Side-chain swaps in a minibinder against a heavy-metal-associated domain

The target was the heavy-metal-associated domain-containing protein from Roseovarius sp. A-2.

Target sequence: MGTTHLKIAIEGMTCASCVGRVESTLADVDGVRDVSVNLASESAQMDVAEGTDFTQIATALESIGYPLRSRTVKLTLTSMSCASCVSRVDRALGALPGVLDVNVNLASESATVTIADGVVTPQELLTAT

Starting binder sequence: GPEFLEKYSKLLLKLEVEFGDGSIYLAEVRQDKDGRFYLYVYRGDNYALARLEKDGIEYEDYNFDDDRAREEVARHVEIAAAVFRAQFLPQ

The predicted pose of the binder on its target:
Amino acid sequence: MGTTHLKIAIEGMTCASCVGRVESTLADVDGVRDVSVNLASESAQMDVAEGTDFTQIATALESIGYPLRSRTVKLTLTSMSCASCVSRVDRALGALPGVLDVNVNLASESATVTIADGVVTPQELLTAT
Amino acid sequence: GPEFLEKYSKLLLKLEVEFGDGSIYLAEVRQDKDGRFYLYVYRGDNYALARLEKDGIEYEDYNFDDDRAREEVARHVEIAAAVFRAQFLPQ
């Protein structure tokens, strides 16, 4: 139980006046704290509580005209063979921080995941040796 | 590295992860003789080797060219671990 530190890329953030709007918008999302926006890198950092609905962050930013940058990831899954696997994989991928959409296709044994660009894992995972 | 994993472990899952910019990472989940699960994610010389725990990931070895590569590898580790747990561990 805890918080996850997120860093996301934001499109169209090219002037100082948009920093305040982005900060205020993100701070109003349930579960989001400690928002810091960096104009030079066109990114925002924040802490999100466990269970925070990441799509609320994306929707809030889109509503003010500064959508987060996202990218599509295509997975080829060599061992997925049943409908129950599809739903479990879909749910597991959708629960990852920064995931906006998941489409699992059993017939092609693949999944398409839309994720926010620039999202990083918590530091503890990368330094645990 | 990967040579050790191939000799002393059984391949359980292999993923090819392609980003829209055309970069491709490979991810393998393997089980050693003691029943422990290992995840190896790599693209060229950028990689991480991690032991998969029930609710966590312990990195045992890694090499990254820069912070961007580190973030990319870490993201792929999360994706591959989620897929593996969904298919192999909820039972």

All structures were computed rather than measured, so every effect on binding is a prediction.

The first variant combined K14R, E78Q and I79L. Binder K14, on strand 1, made a backbone hydrogen bond with target T78; on helix 2, E78 grazed target L96, P97 and P122, and I79 rested on target L75. With these swaps in the sequence, predicted affinity was essentially unchanged, and the starting design remained the running best. R14 kept the hydrogen bond, as expected of a backbone contact, while Q78 and L79 met the target only lightly.

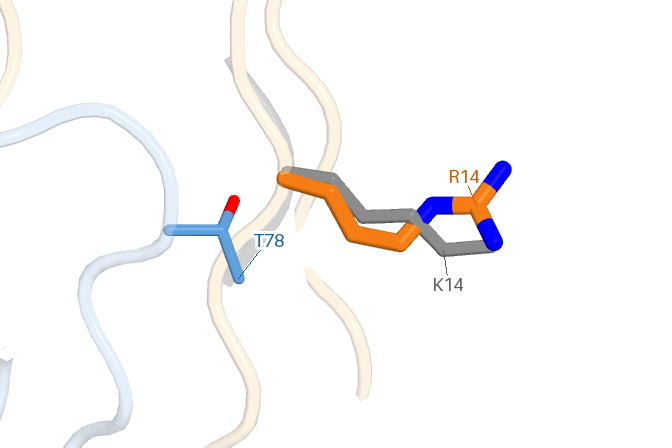
K14R beside target T78, with the old side chain in gray, the new one in orange and target residues in blue. Only one of the repeated predictions is pictured each time, with dashes for its possible hydrogen bonds; the discussion ignores those that don't recur across predictions.

K14R was next joined by R70L and R75N on helix 2, where R70 brushed target L126 and R75 lay against target I115. The predicted verdict was an equivalent binder, and the swaps were not kept. L70 met target T121, while N75 contacted target I115 and V119 and hydrogen-bonded to the G118 backbone, perhaps standing in for arginine.

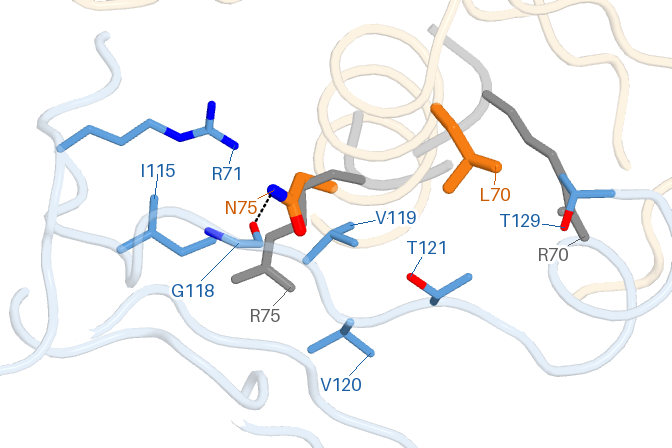
R75N and R70L near target I115, G118, V119 and T121.

Y59K, I79R and A86I replaced the binder's strand 5 tyrosine against target L125, its isoleucine against target L75, and a helix 2 alanine that touched target R88 and V89. Modelled affinity worsened sharply. No reliable complex emerged, possibly because arginine brought a charge into a hydrophobic patch.

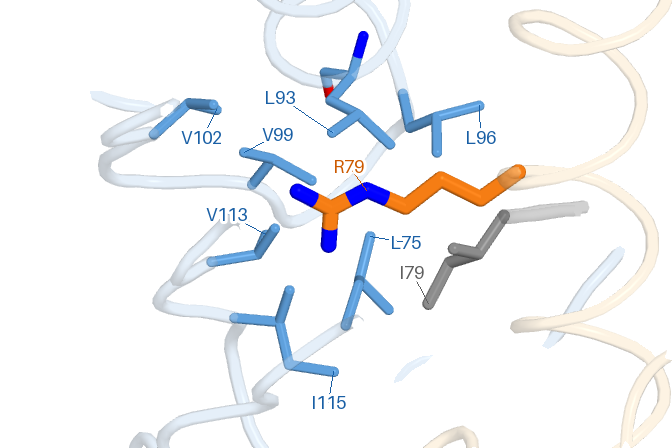
I79R overlaid on the earlier pose, among target L75, L93, L96 and I115.

E71Y, A86N and F88Y all fell on helix 2. E71 had no stable partner, A86 sat against target R88 and V89 with a backbone hydrogen bond to R88, and F88 skimmed target S79. Predicted binding deteriorated greatly. The binder could not be placed with confidence; as this variant also enlarged A86, space there may be tight.

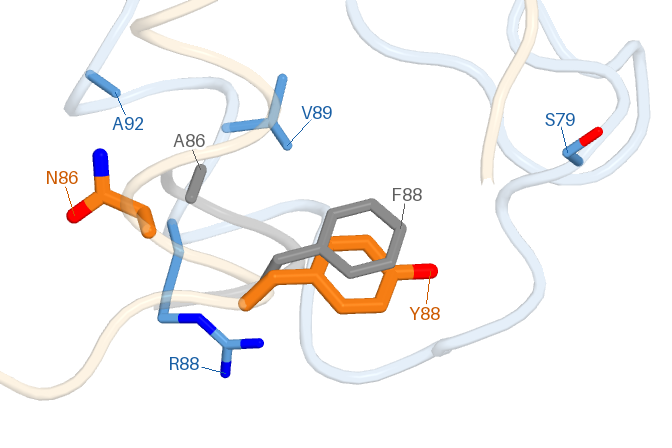
A86N and F88Y near target S79, R88, V89 and A92.

Another variant carried E58P, R75S and A82K. Binder E58 lightly touched target A128, R75 met target I115, and A82 nestled against target A92 and L96. Once these swaps were made, computed affinity was far lower. The pose was uncertain, and either proline in strand 5 or lysine against a nonpolar surface could have been responsible.

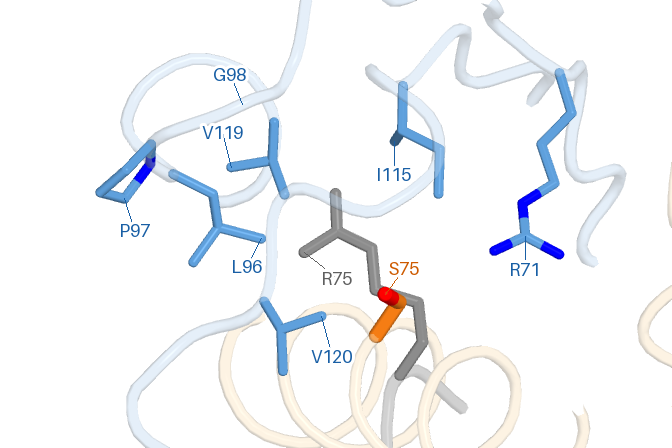
R75S near target I115, V119 and V120.

L15G, Y59F and R75K altered the binder's contacts with target L77, L125 and I115, respectively. The prediction was a severely impaired binder, with no dependable binding mode. Glycine removed a hydrophobic side chain and probably loosened strand 1, although the two conservative swaps could not be cleared.

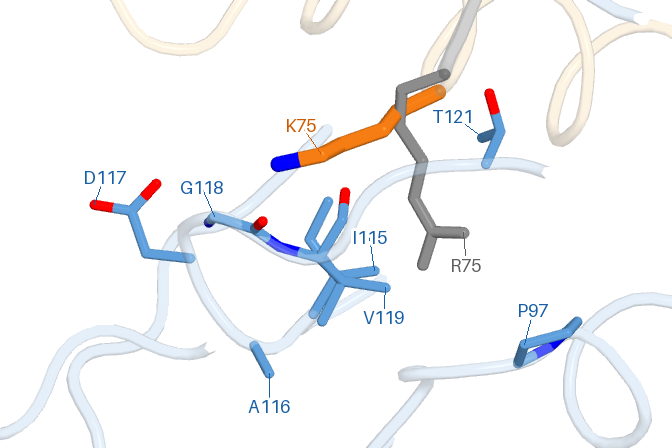
R75K near target I115, A116, G118 and V119.

Y59H, I79V and A82R changed the residues lying against target L125, against L75, and against A92 and L96. Predicted affinity fell steeply, and the models gave no trustworthy arrangement. Like lysine before it, arginine at binder position 82 may have suited its nonpolar surroundings poorly.

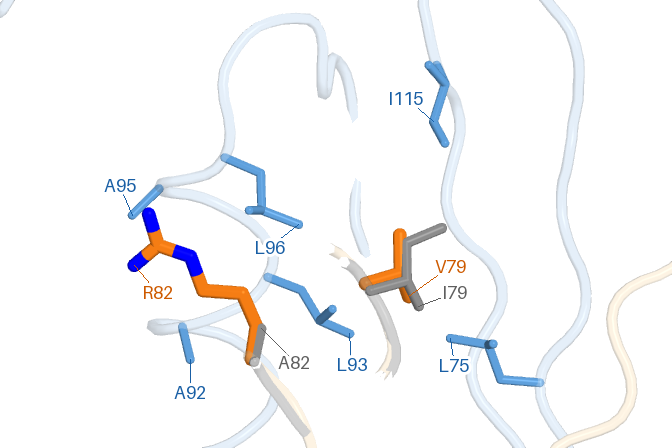
A82R and I79V near target L75, A92, L93 and L96.

E16K and F19Y on strand 1 were combined with E78Q. Binder E16 paired backbone to backbone with target T76, F19 lay on target R71 and V73, and E78 had only glancing contacts. Binding was predicted to improve, and this variant became the running best. K16 kept the pairing and also leaned on T76, Y19 reached target I115, and Q78 settled on target P122. Binder K14 now paired with the target T78 backbone, though I79 left target L75. A closer fit along the strand may have helped, but no swap was tested alone.

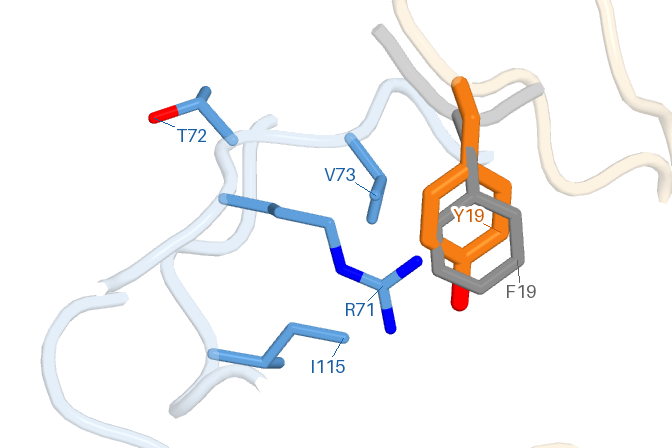
F19Y beside target R71, T72, V73 and I115.

K14H, V17L and A74E were made on that background, where binder K14 bonded to target T78, V17 touched target V73 and L75, and A74 met target L125. With them in place, predicted affinity was higher, and all were carried into the new running best. H14 preserved the T78 contacts, L17 retained only L75, and E74 barely reached L125. Elsewhere, binder E72 formed a salt bridge with target R71, and Y19 gained target T72 while losing I115. The benefit may have been indirect, since the swapped residues added no contacts themselves.

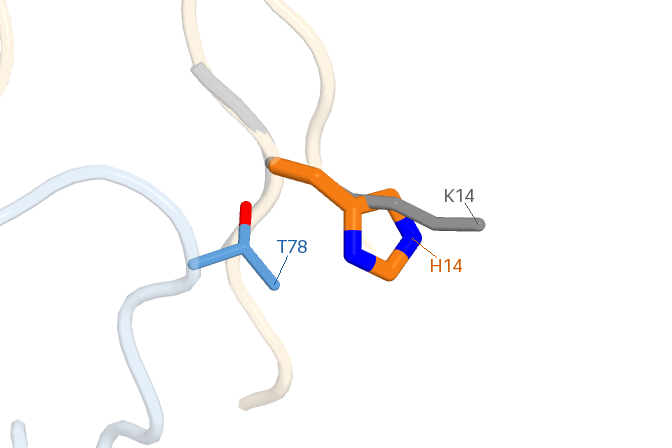
K14H beside target T78.

H14K, Q31R and Q87L followed. H14 lay against target T78, Q31 had no lasting target contact, and Q87 touched target M80. The modelled verdict was a comparable binder, leaving the running best in place. K14 kept the backbone bonds, R31 still had no partner, and L87 added target C85 and V89 without evident benefit. Histidine at position 14 therefore seemed dispensable.

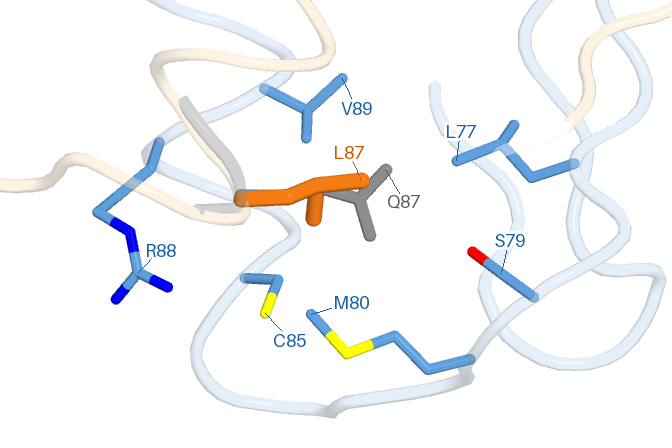
Q87L near target M80, C85 and V89.

In the variant with L17V, D55G and E72R, the original L17 had rested on target L75, loop residue D55 had lacked a steady partner, and E72 had bridged to target R71. Predicted affinity worsened. V17 regained target V73 and G55 found no partner, while R72 put a positive charge beside target R71. Exchanging attraction for repulsion was the likeliest cause.

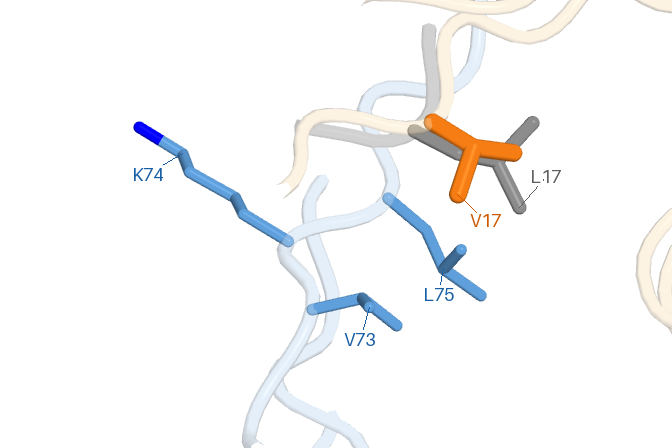
L17V beside target V73, K74 and L75.

L17Y, Y19H and E71K replaced binder residues touching target L75, the R71 to V73 stretch, and V119, respectively. Computed binding weakened. Y17 covered target V73 and L75, but H19 kept only V73, K71 merely grazed target V120, and binder Q78 left target P122. The smaller ring at position 19 may have covered the target strand less well.

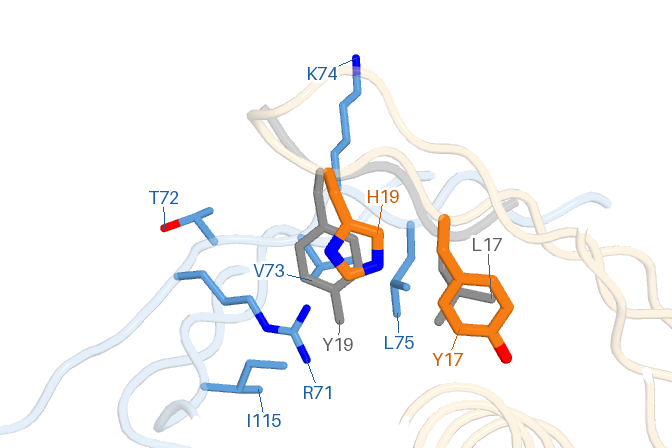
Y19H and L17Y along target R71 to L75.

L13P, E18R and R75D came next. L13 brushed target S79, and E18 paired with the target K74 backbone. Binder R75, though close to the like-charged target R71, lay on target I115 and V120 and hydrogen-bonded to the A116 and G118 backbone. After these swaps, predicted affinity was much lower and no credible pose remained. Aspartate could hardly have reproduced those bonds, and proline may have disturbed strand 1.

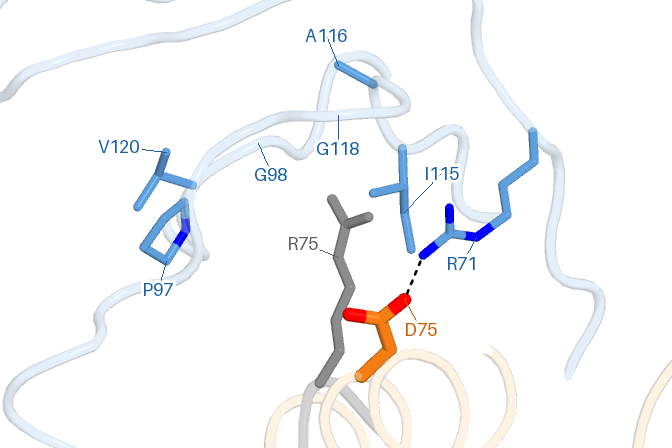
R75D near target R71, I115, A116, G118 and V120.

E72D, R75F and Q87L changed the salt bridge to target R71, the arginine bonded to the target backbone, and the contact with target M80. The result was a greatly impaired binder by prediction. D72 kept the bridge and L87 moved to target C85 and V89. F75 touched target I115 and V119 but made no hydrogen bonds, and binder H14 lost its pairing with target T78. Since Q87L had been tolerated earlier, the missing bonds were plausible causes.

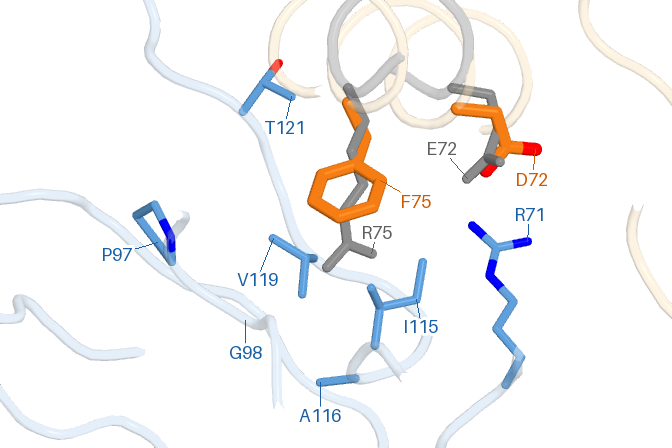
R75F and E72D near target R71, I115, A116 and V119.

Y59I, E72H and V83I acted on the contacts with target L125, R71 and L93, respectively. Modelled affinity declined. I83 added target V89, but I59 only skimmed target A128 and H72 formed no salt bridge, losses that probably outweighed the extra packing.

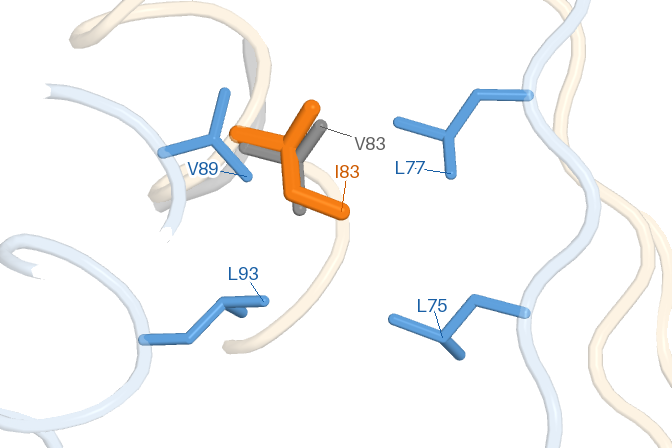
V83I among target L75, L77, V89 and L93.

Y19L, A82Y and Q87W replaced the tyrosine over target R71 to V73, the alanine against target A92 and L96, and the glutamine at target M80. Binding was predicted to worsen. The binder shifted, with Y82 spreading over target L96, V99, I115, V119 and V120 and bonding to the P97 backbone. W87 met target C85 and V89, L19 kept only target V73, and the E72 salt bridge disappeared. The added bulk seemed to displace the binder at the expense of existing contacts.

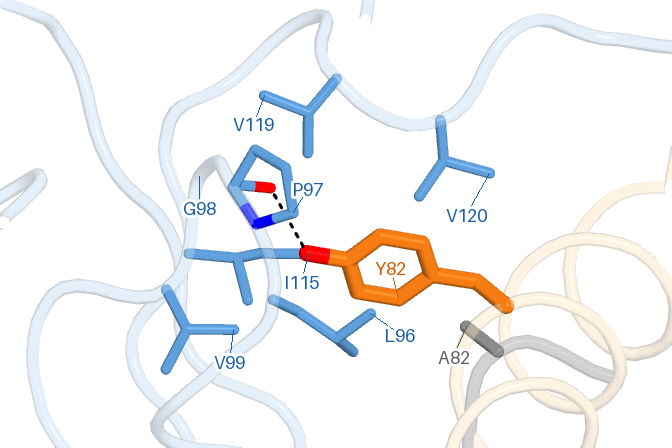
A82Y near target L96, P97, V99 and I115, with the old binder overlaid on the new pose.

L13H, H14R and L17M all lay on strand 1, where the old residues grazed target S79, bonded to T78 and rested on L75, respectively. With these swaps, predicted affinity was about the same, and the running best stood. M17 still met L75, while H13 and R14 touched the target only faintly. The contacts did not explain why losing the T78 bonds cost so little.

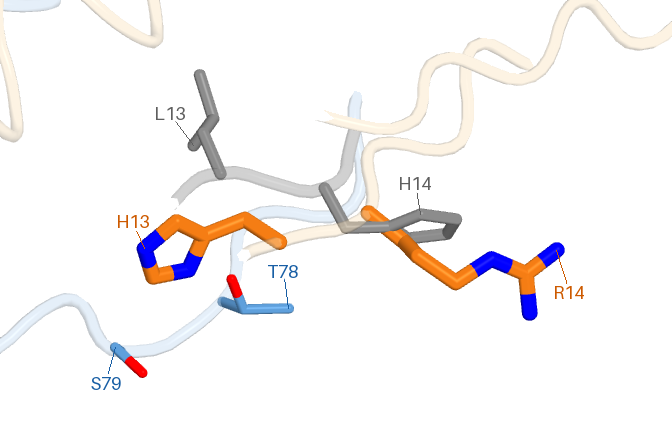
H14R and L13H beside target T78 and S79.

L13F, E18R and E72M altered the light contact with target S79, the residue paired with target K74, and the salt bridge to target R71. The predicted verdict was a far poorer binder, without a convincing pose. Removing both glutamates and adding an arginine probably suited this positively charged stretch of the target badly.

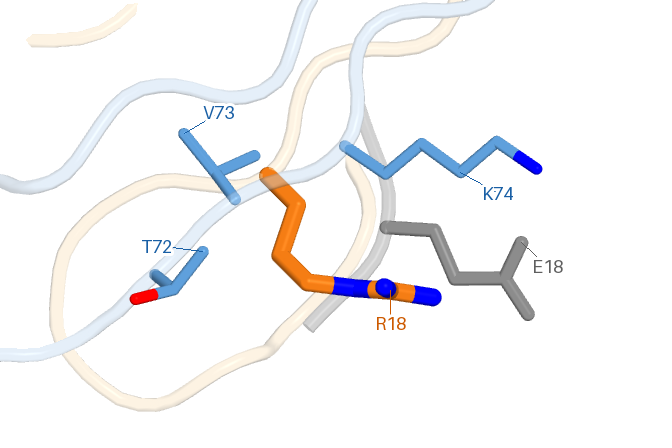
E18R overlaid on the earlier pose, beside target T72, V73 and K74.

The best design overall carried K14H, E16K, V17L, F19Y, A74E and E78Q. It had a confidently modelled interface and was predicted to bind far better than the start.

Final binder sequence: GPEFLEKYSKLLLHLKLEYGDGSIYLAEVRQDKDGRFYLYVYRGDNYALARLEKDGIEYEDYNFDDDRAREEVERHVQIAAAVFRAQFLPQ

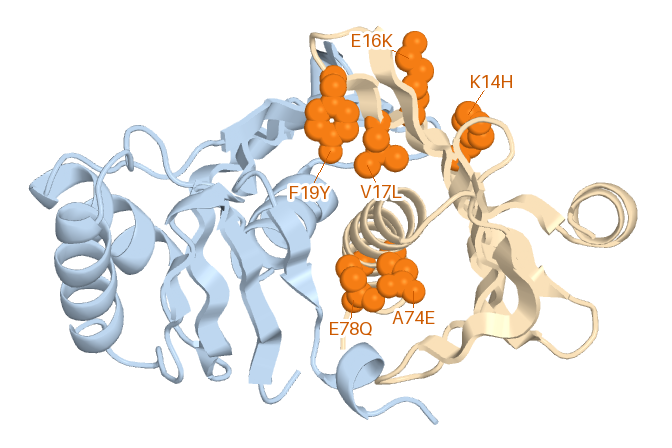
The final complex, with the target in pale blue, the binder in pale orange and side chains differing from the start as orange spheres.

Because swaps always came in groups, the preferences of single positions remained inferences. The predictions favored a binder strand paired with target K74, T76 and T78 through positions 18, 16 and 14, with hydrophobic side chains at 15 and 17 against target L77 and L75, and tyrosine at 19 over target R71 to V73. Position 14 accepted histidine, lysine or arginine, whereas both variants with arginine in place of E18 fared badly.

On helix 2, the predictions favored glutamate at 72 opposite target R71, and at 75 a hydrogen-bond donor able to reach the target backbone near G118: arginine, or asparagine in one variant, though the lysine variant did poorly. They also favored alanine at 82 and 86, aliphatic residues at 79 and 83, and tyrosine at 59, on strand 5, against target L125. They weighed against positive charge at 72, 79 or 82, bulk at 82 or 86, and proline or glycine in the binder's interface strands.